# Fitting an antibody to a charged face of an S4 domain

How does an antibody grip a surface made largely of long, flexible, charged side chains that are already comfortable in water? That was the problem posed by the S4 RNA-binding domain of tyrosine–tRNA ligase from Corynebacterium efficiens. The binder was an antibody Fv. Every structure and outcome here came from computational prediction, and none was confirmed by experiment.

The target sequence: RTIVDLLIASGLVDSRGAARRTISEGGAYVNNERITADDWEPSESDLLHGQWLVLRKGKKNFAGVKI

The starting design: VH: QVQLVQSGAEVKKPGASVKVSCKAFGYTFNGFPIHWVRQAPGQGLEWVGWIDADDGFTNYAQKFQGRVTMTRDTSISTAYMELSRLRSDDTAVYYCARRYDEDKDDYGFAYWGQGTMVTVSS VL: DIQMTQSPSSVSASVGDRVTIACRASQSIDDQLNWYQQRPGKAPQLLIYAASKLLSGVPSRFSGSGSGTDFTLTINSLQPEDFATYYCQQDYGLSYTFGGGTKLEIK

Predicted structure:
């Protein structure tokens, strides 16, 4: 699952287009780190407590995603 | 309403630098990146890059990497674009722009500054 | 970078005509295509986003269609204020690119 898929699954965006534009404008974050590639995928080392990612859109919109 | 107001026209010699300003009105400046787009006389539009107004992170088009520097001053809601080592083919109108954000589907540049003419000549 | 090719580069038409402008992407960009109008000496103005969605306040005689690589802007029943240059622009990639423009002139 890519960052695009995760942003949609989290409910932070409603479409793949919105996800890509969020990434391309520097507004997508995973575990407080900016993601600049639209094909980025999490590795096991990215998982908080082995199962969680914290996603953010822009400055204030957060969502947890359980893998 | 959202408004972007740019600094006045500049005339420069080759090898100099220019710094264009873009002051934002009518919205929370830190909430949106500022993009820069240029247009040489009689030519099309060319994206230069963006700056995140909140933390200052930048993304530049490859063509301008190493010559462009984008900054901002959040206390006066102003973004800046500086282009160094100017050449005659940098003669263009430079625009700042911001995306429209009235629904979840972020989309094109709905808000533009009036443009700043930069002329580079011997 | 994703190249955007517009055609024609210019078109002459009369008030009341129907005009179609094409834009082709060098790779699939889904529906992530915007259209702008630019009058001489003015900044561009967004008309259409996401290939087919009209920005609020844009007259309904403007419409956009397409997905993937091939896109069109259609102006039904041209008005005097529509004589301008039109640009497509993709926001699919991490660098944005514009088409070369189509100048619409009065016949």
């Amino acid at each position: 699952r890519t960052i695009v898929d995760l942003l949609i699954a989290s409910g932070l965006v409603d479409s793949r287009g919105a996800a890509r534009r969020t990434i391309s404008e520097g507004g997508a974050y995973v575990n407080n780190e900016r993601i600049t590639a639209d094909d980025w995928e999490p590795s096991e080392s990215d998982l908080l407590h082995g199962q969680w990612l914290v996603l953010r859109k822009g400055k204030k919109n957060f969502a947890g995603v359980k893998i | 309403q959202v408004q972007l107001v740019q600094s006045g026209a500049e005339v420069k010699k080759p090898g100099a630098s220019v710094k264009v300003s873009c002051k934002a009105f009518g919205y929370t400046f830190n909430g949106f990146p500022i993009h820069w787009v240029r247009q040489a006389p009689g030519q099309g539009l060319e994206w230069v890059g963006w700056i995140d107004a909140d933390d200052g992170f930048t993304n530049y088009a490859q063509k301008f990497q190493g010559r462009v520097t984008m900054t901002r001053d959040t206390s006066i809601s102003t973004a800046y674009m500086e282009l160094s080592r100017l050449r005659s083919d940098d003669t263009a109108v430079y625009y700042c722009a911001r995306r429209y954000d009235e629904d979840k589907d972020d989309y094109g540049f709905a808000y533009w500054g009036q443009g700043t003419m930069v002329t580079v000549s011997s | 970078d994703i190249q955007m090719t517009q055609s024609p580069s210019s078109v002459s038409a009369s008030v009341g005509d129907r005009v179609t402008i094409a834009c082709r992407a060098s790779q699939s960009i889904d529906d992530q295509l915007n259209w702008y109008q630019q009058r001489p000496g003015k900044a561009p103005q967004l008309l259409i986003y996401a290939a087919s969605k009209l920005l609020s306040g844009v007259p309904s005689r403007f419409s956009g269609s397409g997905s993937g690589t091939d896109f069109t802007l259609t102006i039904n029943s041209l008005q005097p204020e529509d004589f301008a240059t039109y640009y497509c622009q993709q926001d699919y990639g991490l660098s944005y690119t514009f088409g070369g423009g189509t100048k619409l002139e009065i016949k």

Numbering ran sequentially along each chain, and I will label the antibody's residues heavy or light. The site centered on a target helix carrying R20, R21, S24 and E25, with target R34 on a nearby loop. Each trial was compared with the best design so far, the incumbent.

## Trial 1: Heavy Y107I

For heavy Y107I, the predicted outcome was essentially no change in affinity. The tyrosine, in CDR-H3, only grazed target R21, and isoleucine made no lasting contact. The ring seemed to contribute little here, and the starting design remained the incumbent.

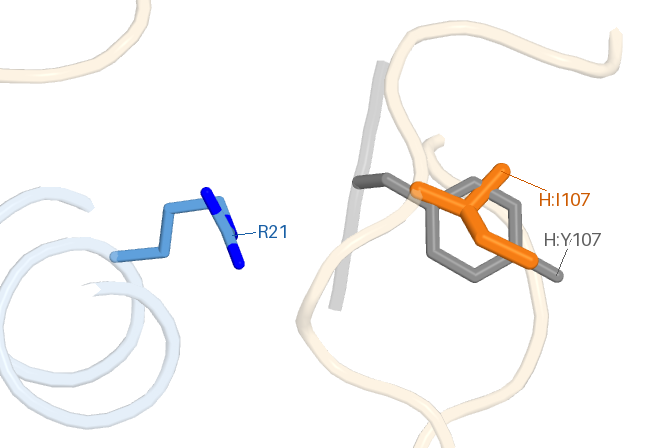
Heavy Y107I beside target R21, with the old side chain in gray, the new one in orange and the target in blue. The close-ups each come from a single predicted structure, whose polar contacts are dashed; only those that persist from model to model count as bonds in the text.

## Trial 2: Light L94I

As for light L94I, the antibody ended up with about the same predicted affinity, so leucine stayed. This CDR-L3 residue had rested against target S24, whereas isoleucine just brushed target T36. Light Q32 lost its hydrogen bond to target R20 while heavy D52 gained a salt bridge to target K59, and such shifts may have offset one another.

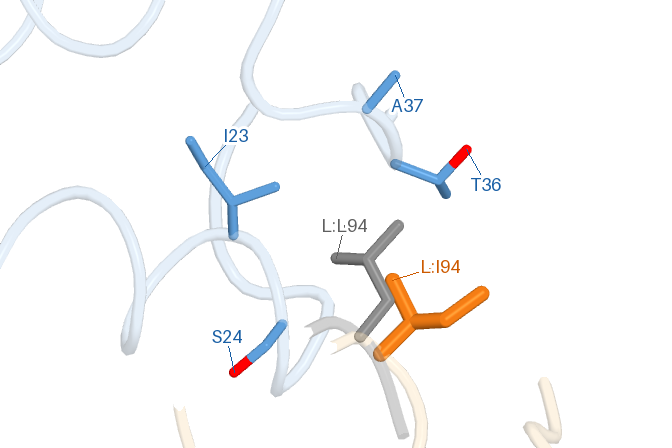
Light L94I with target S24 and T36.

## Trial 3: Heavy W50H

What heavy W50H did to predicted binding was weaken it. The CDR-H2 tryptophan had lain across target S24, E25 and G26 and hydrogen-bonded to the backbone of that serine. The histidine variant could not be placed reliably, so I can only infer that the smaller ring covered this stretch less well. Tryptophan was kept.

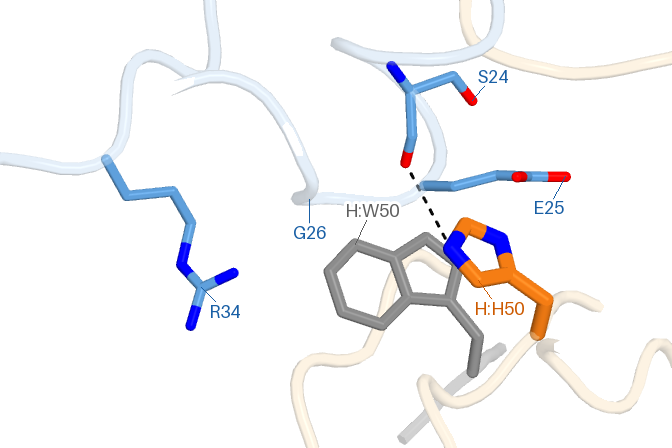
Heavy W50H with target S24, E25, G26 and R34.

## Trial 4: Heavy D52P

With heavy D52P, the modelled antibody appeared to bind far less tightly, and the incumbent stood. The aspartate in CDR-H2 had formed a salt bridge with target R34. No dependable arrangement emerged for the variant, but proline offered no charge to pair with arginine and may also have distorted the loop.

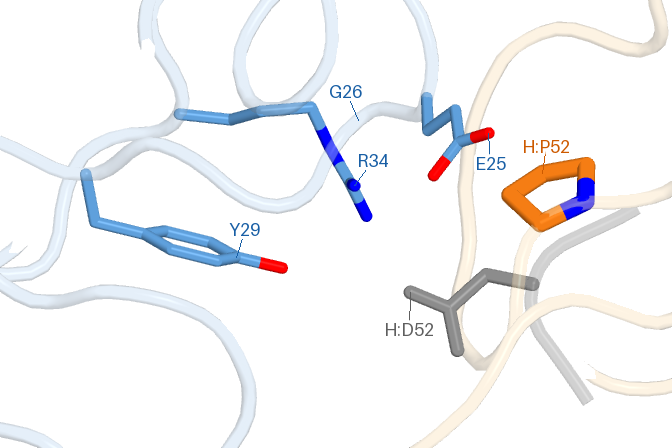
Heavy D52P with target E25, G26, Y29 and R34.

## Trial 5: Heavy D106P and light L94K

Once heavy D106P and light L94K were made together, binding was expected to increase, and the pair entered the incumbent. In CDR-H3, proline kept the aspartate's backbone hydrogen bond to target R21 and added packing against that arginine. Light K94 gave up leucine's contact with target S24 for a glancing one with target T36.

Elsewhere, light Y96 gained a hydrogen bond to the target S24 backbone, and heavy K104 lost its salt bridge to target D14. Proline may have steadied its loop, but neither replacement was tested alone, so neither could take the credit.

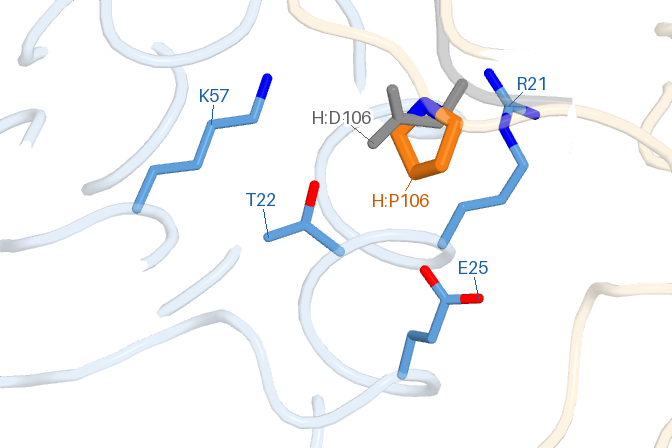
Heavy D106P with target R21, T22, E25 and K57.

## Trial 6: Heavy G31D

When heavy G31D was tried, it came out ahead in predicted binding and was carried forward. The CDR-H1 glycine had made no persistent contact, and aspartate only just reached target K59. Attraction between opposite charges was a plausible contributor, though so faint a contact explained little.

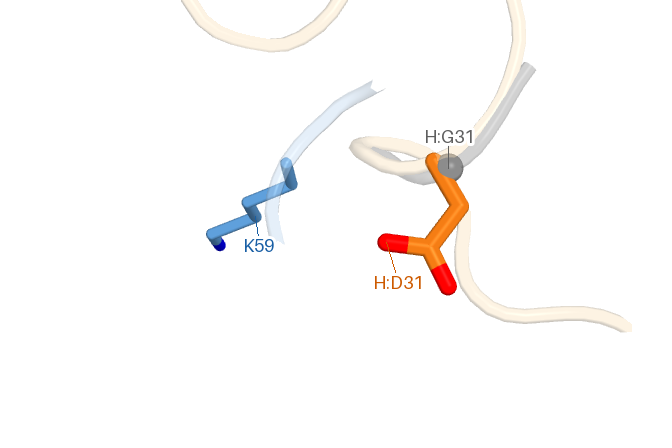
Heavy G31D with target K59.

## Trial 7: Heavy K104H

For heavy K104H, the prediction was no real change in affinity, and lysine stayed. In the incumbent, this CDR-H3 residue made a backbone hydrogen bond to target K57 and another hydrogen bond to target N61. Histidine kept only the first, suggesting that the second was worth little.

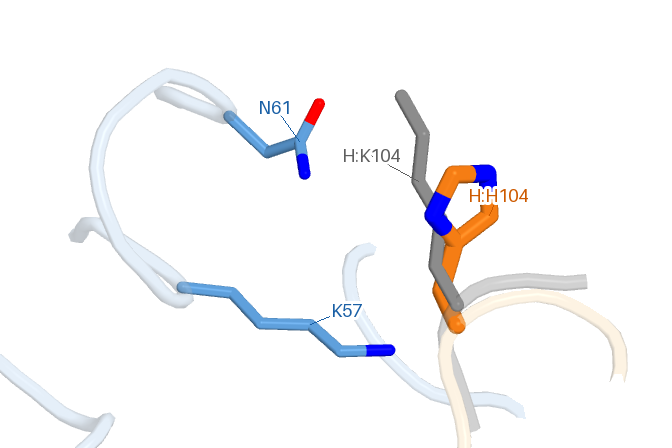
Heavy K104H with target K57 and N61.

## Trial 8: Heavy P33H

As for heavy P33H, the antibody ended up binding far worse in the prediction, so proline remained. Its compact ring, in CDR-H1, had sat against target E25. The histidine variant gave no trustworthy structure, which left crowding or an altered loop shape as possibilities only.

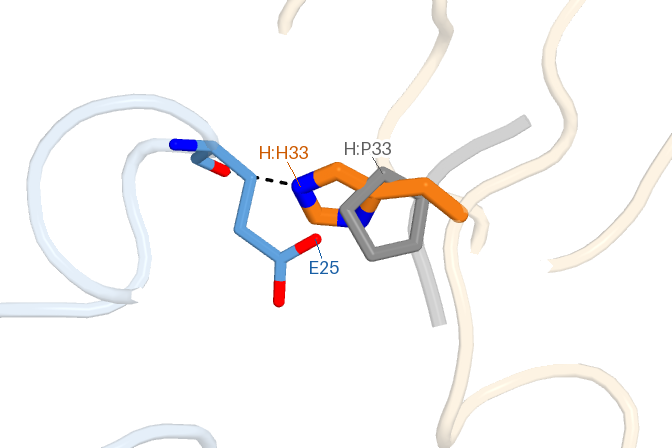
Heavy P33H with target E25.

## Trial 9: Light D91K

What light D91K did to computed binding was weaken it sharply, and it was dropped. Both side chains at this CDR-L3 position lay against target R21, so the likely trouble was a positive charge placed beside an arginine. A new backbone hydrogen bond from heavy D103 to target K57 evidently did not compensate.

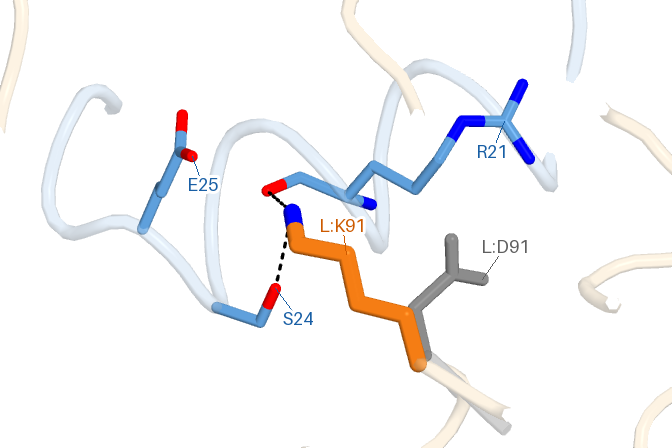
Light D91K with target R21, S24 and E25.

## Trial 10: Heavy Y107I

With heavy Y107I, now made on the current incumbent, the modelled antibody appeared to bind far more tightly, and the replacement was kept. The tyrosine had by now settled against target R21, which isoleucine only skimmed. Salt bridges formed between light D91 and target R21 and between heavy K104 and target D14, and light G93 gained a backbone hydrogen bond to target S24. In exchange, hydrogen bonds from heavy K104, heavy P106 and light Y96 were lost.

Removing the ring may have freed target R21 to pair with light D91. Recall that the same replacement was neutral in the first trial: its value depended on the replacements adopted in between.

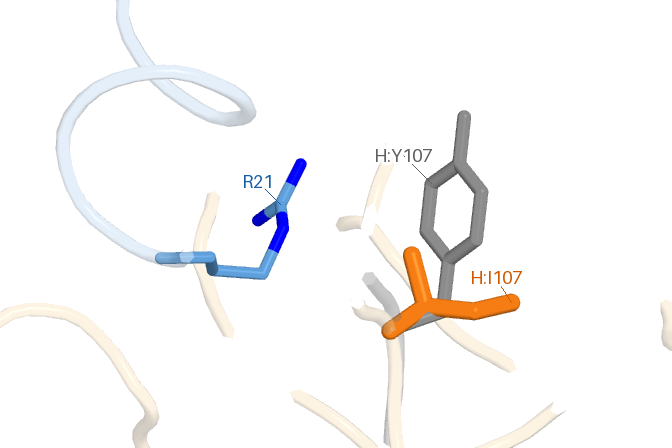
Heavy Y107I with target R21.

## Trial 11: Heavy D55I and heavy I107F

Once heavy D55I and heavy I107F were combined, binding was expected to fall far below the incumbent's, and neither was kept. The first removed a CDR-H2 carboxylate that had paired with target R34, and the second put a ring back where isoleucine had skimmed target R21. Either could have hurt, and the modelled complex was too uncertain to say more.

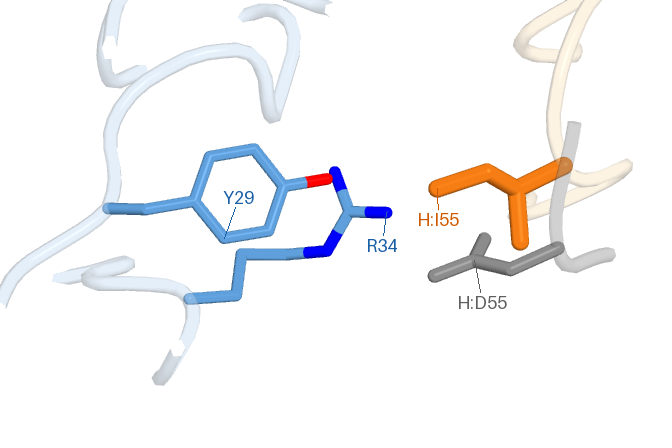
Heavy D55I with target Y29 and R34.

## Trial 12: Light Y96F

When light Y96F was tried, predicted binding came out level with the incumbent, which stayed. Phenylalanine preserved the CDR-L3 packing against target S24 but, lacking a hydroxyl, lost the hydrogen bond to the target E25 backbone. That bond seemed dispensable, although a new salt bridge between heavy D101 and target K57 may have masked a cost.

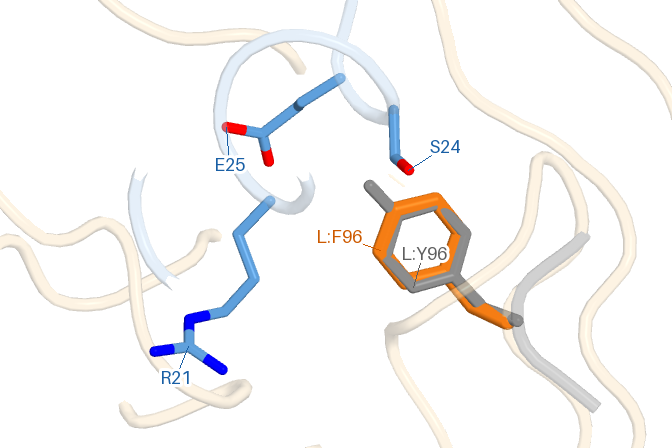
Light Y96F with target R21, S24 and E25.

## Trial 13: Heavy D55E and light Y92H

For heavy D55E with light Y92H, the predicted outcome was a large loss of affinity, and both were set aside. Glutamate still made the salt bridge to target R34, and histidine, in CDR-L3, still leaned on target R20. The contacts therefore did not explain the loss, which could have come from the longer acid, the smaller ring or both.

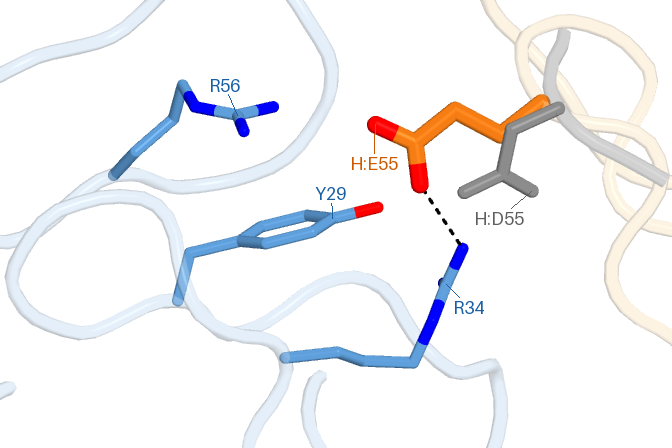
Heavy D55E with target Y29, R34 and R56.

## Trial 14: Heavy R99Y and light D91K

As for heavy R99Y with light D91K, predicted binding ended up far worse, and the incumbent held. Tyrosine, in CDR-H3, still touched target E25 but lacked the arginine's salt bridge. Light K91 paired with that glutamate instead, giving up the aspartate's packing and salt bridge with target R21. Heavy P33 and W50 also lost packing contacts. Since light D91K had already fared badly alone, the tyrosine's share was unclear.

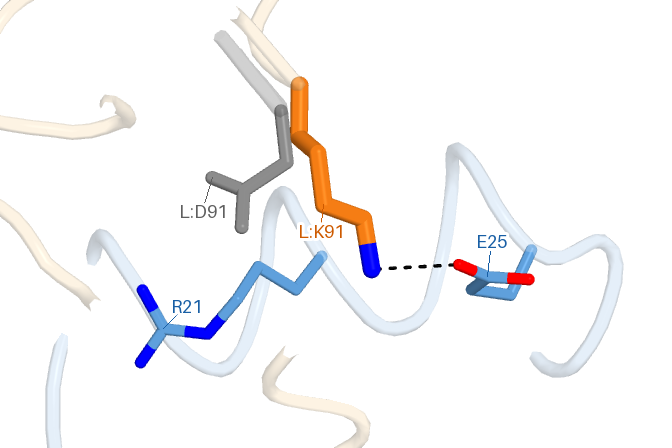
Light D91K with target R21 and E25.

## Trial 15: Heavy D105E

What heavy D105E did to modelled binding was weaken it, so aspartate stayed. The longer CDR-H3 side chain kept the salt bridge to target R21 but no longer nestled against target A18. Heavy P106 gained contacts, while heavy K104 lost its salt bridge to target D14 and light G93 and Y96 lost hydrogen bonds. One extra methylene apparently shifted the fit across both chains.

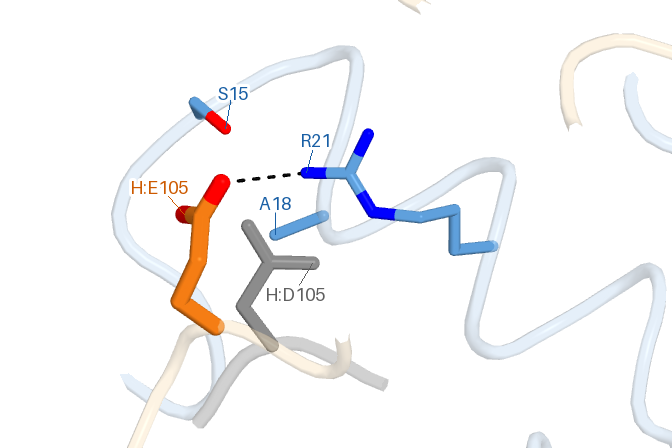
Heavy D105E with target S15, A18 and R21.

## Trial 16: Heavy F57Y

With heavy F57Y, the modelled antibody appeared to bind about as tightly, and phenylalanine remained. Either ring, in CDR-H2, lay against target R34, and the added hydroxyl found no evident partner. Around target E25, a hydrogen bond from heavy H35 disappeared and packing from heavy P106 appeared.

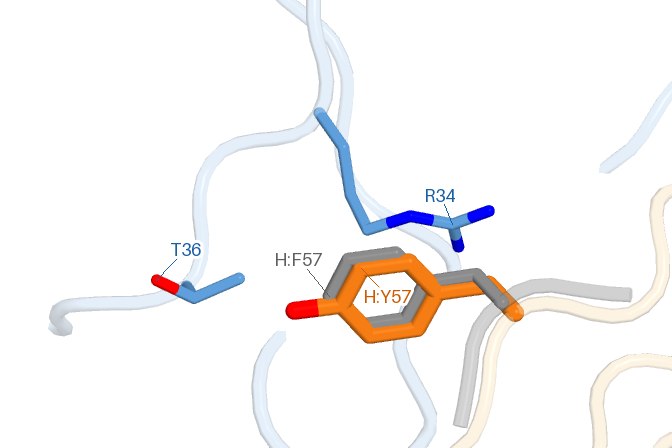
Heavy F57Y with target R34 and T36.

## What this target asked of a binder

The best design overall came from trial 10. It carried heavy G31D, D106P and Y107I together with light L94K, and it was predicted to bind far better than the start, through a confidently modelled interface.

The final design: VH: QVQLVQSGAEVKKPGASVKVSCKAFGYTFNDFPIHWVRQAPGQGLEWVGWIDADDGFTNYAQKFQGRVTMTRDTSISTAYMELSRLRSDDTAVYYCARRYDEDKDPIGFAYWGQGTMVTVSS VL: DIQMTQSPSSVSASVGDRVTIACRASQSIDDQLNWYQQRPGKAPQLLIYAASKLLSGVPSRFSGSGSGTDFTLTINSLQPEDFATYYCQQDYGKSYTFGGGTKLEIK

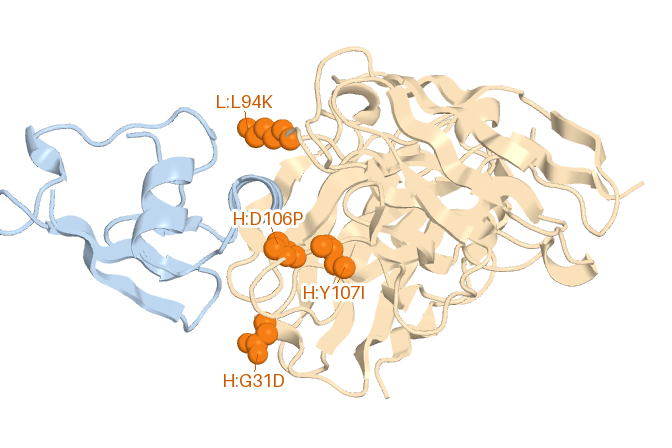
The whole final complex, with the target in pale blue, the antibody in pale orange and the side chains that differ from the start as orange spheres.

The predictions favored meeting the target's arginines with both an acid and a packing surface. Target R34 had heavy D52 and D55, plus a phenylalanine or tyrosine at heavy 57. Target R21 had light D91, heavy D105 and heavy P106, and in that setting isoleucine was preferred to tyrosine at heavy 107. Target R20 had light D30, Q32 and Y92, though none of these was varied alone.

Around target S24 and E25, the favored arrangement combined the broad ring of heavy W50, the compact heavy P33 and the positive charge of heavy R99. Light 96 accepted tyrosine or phenylalanine, and light 94 and heavy 104 also tolerated the replacements tried.

The predictions argued against lysine at light 91, proline at heavy 52 and histidine at heavy 33 or 50. They also discouraged lengthening aspartate to glutamate at heavy 105, and possibly at heavy 55. On this surface, the reach of a side chain seemed to matter along with its charge.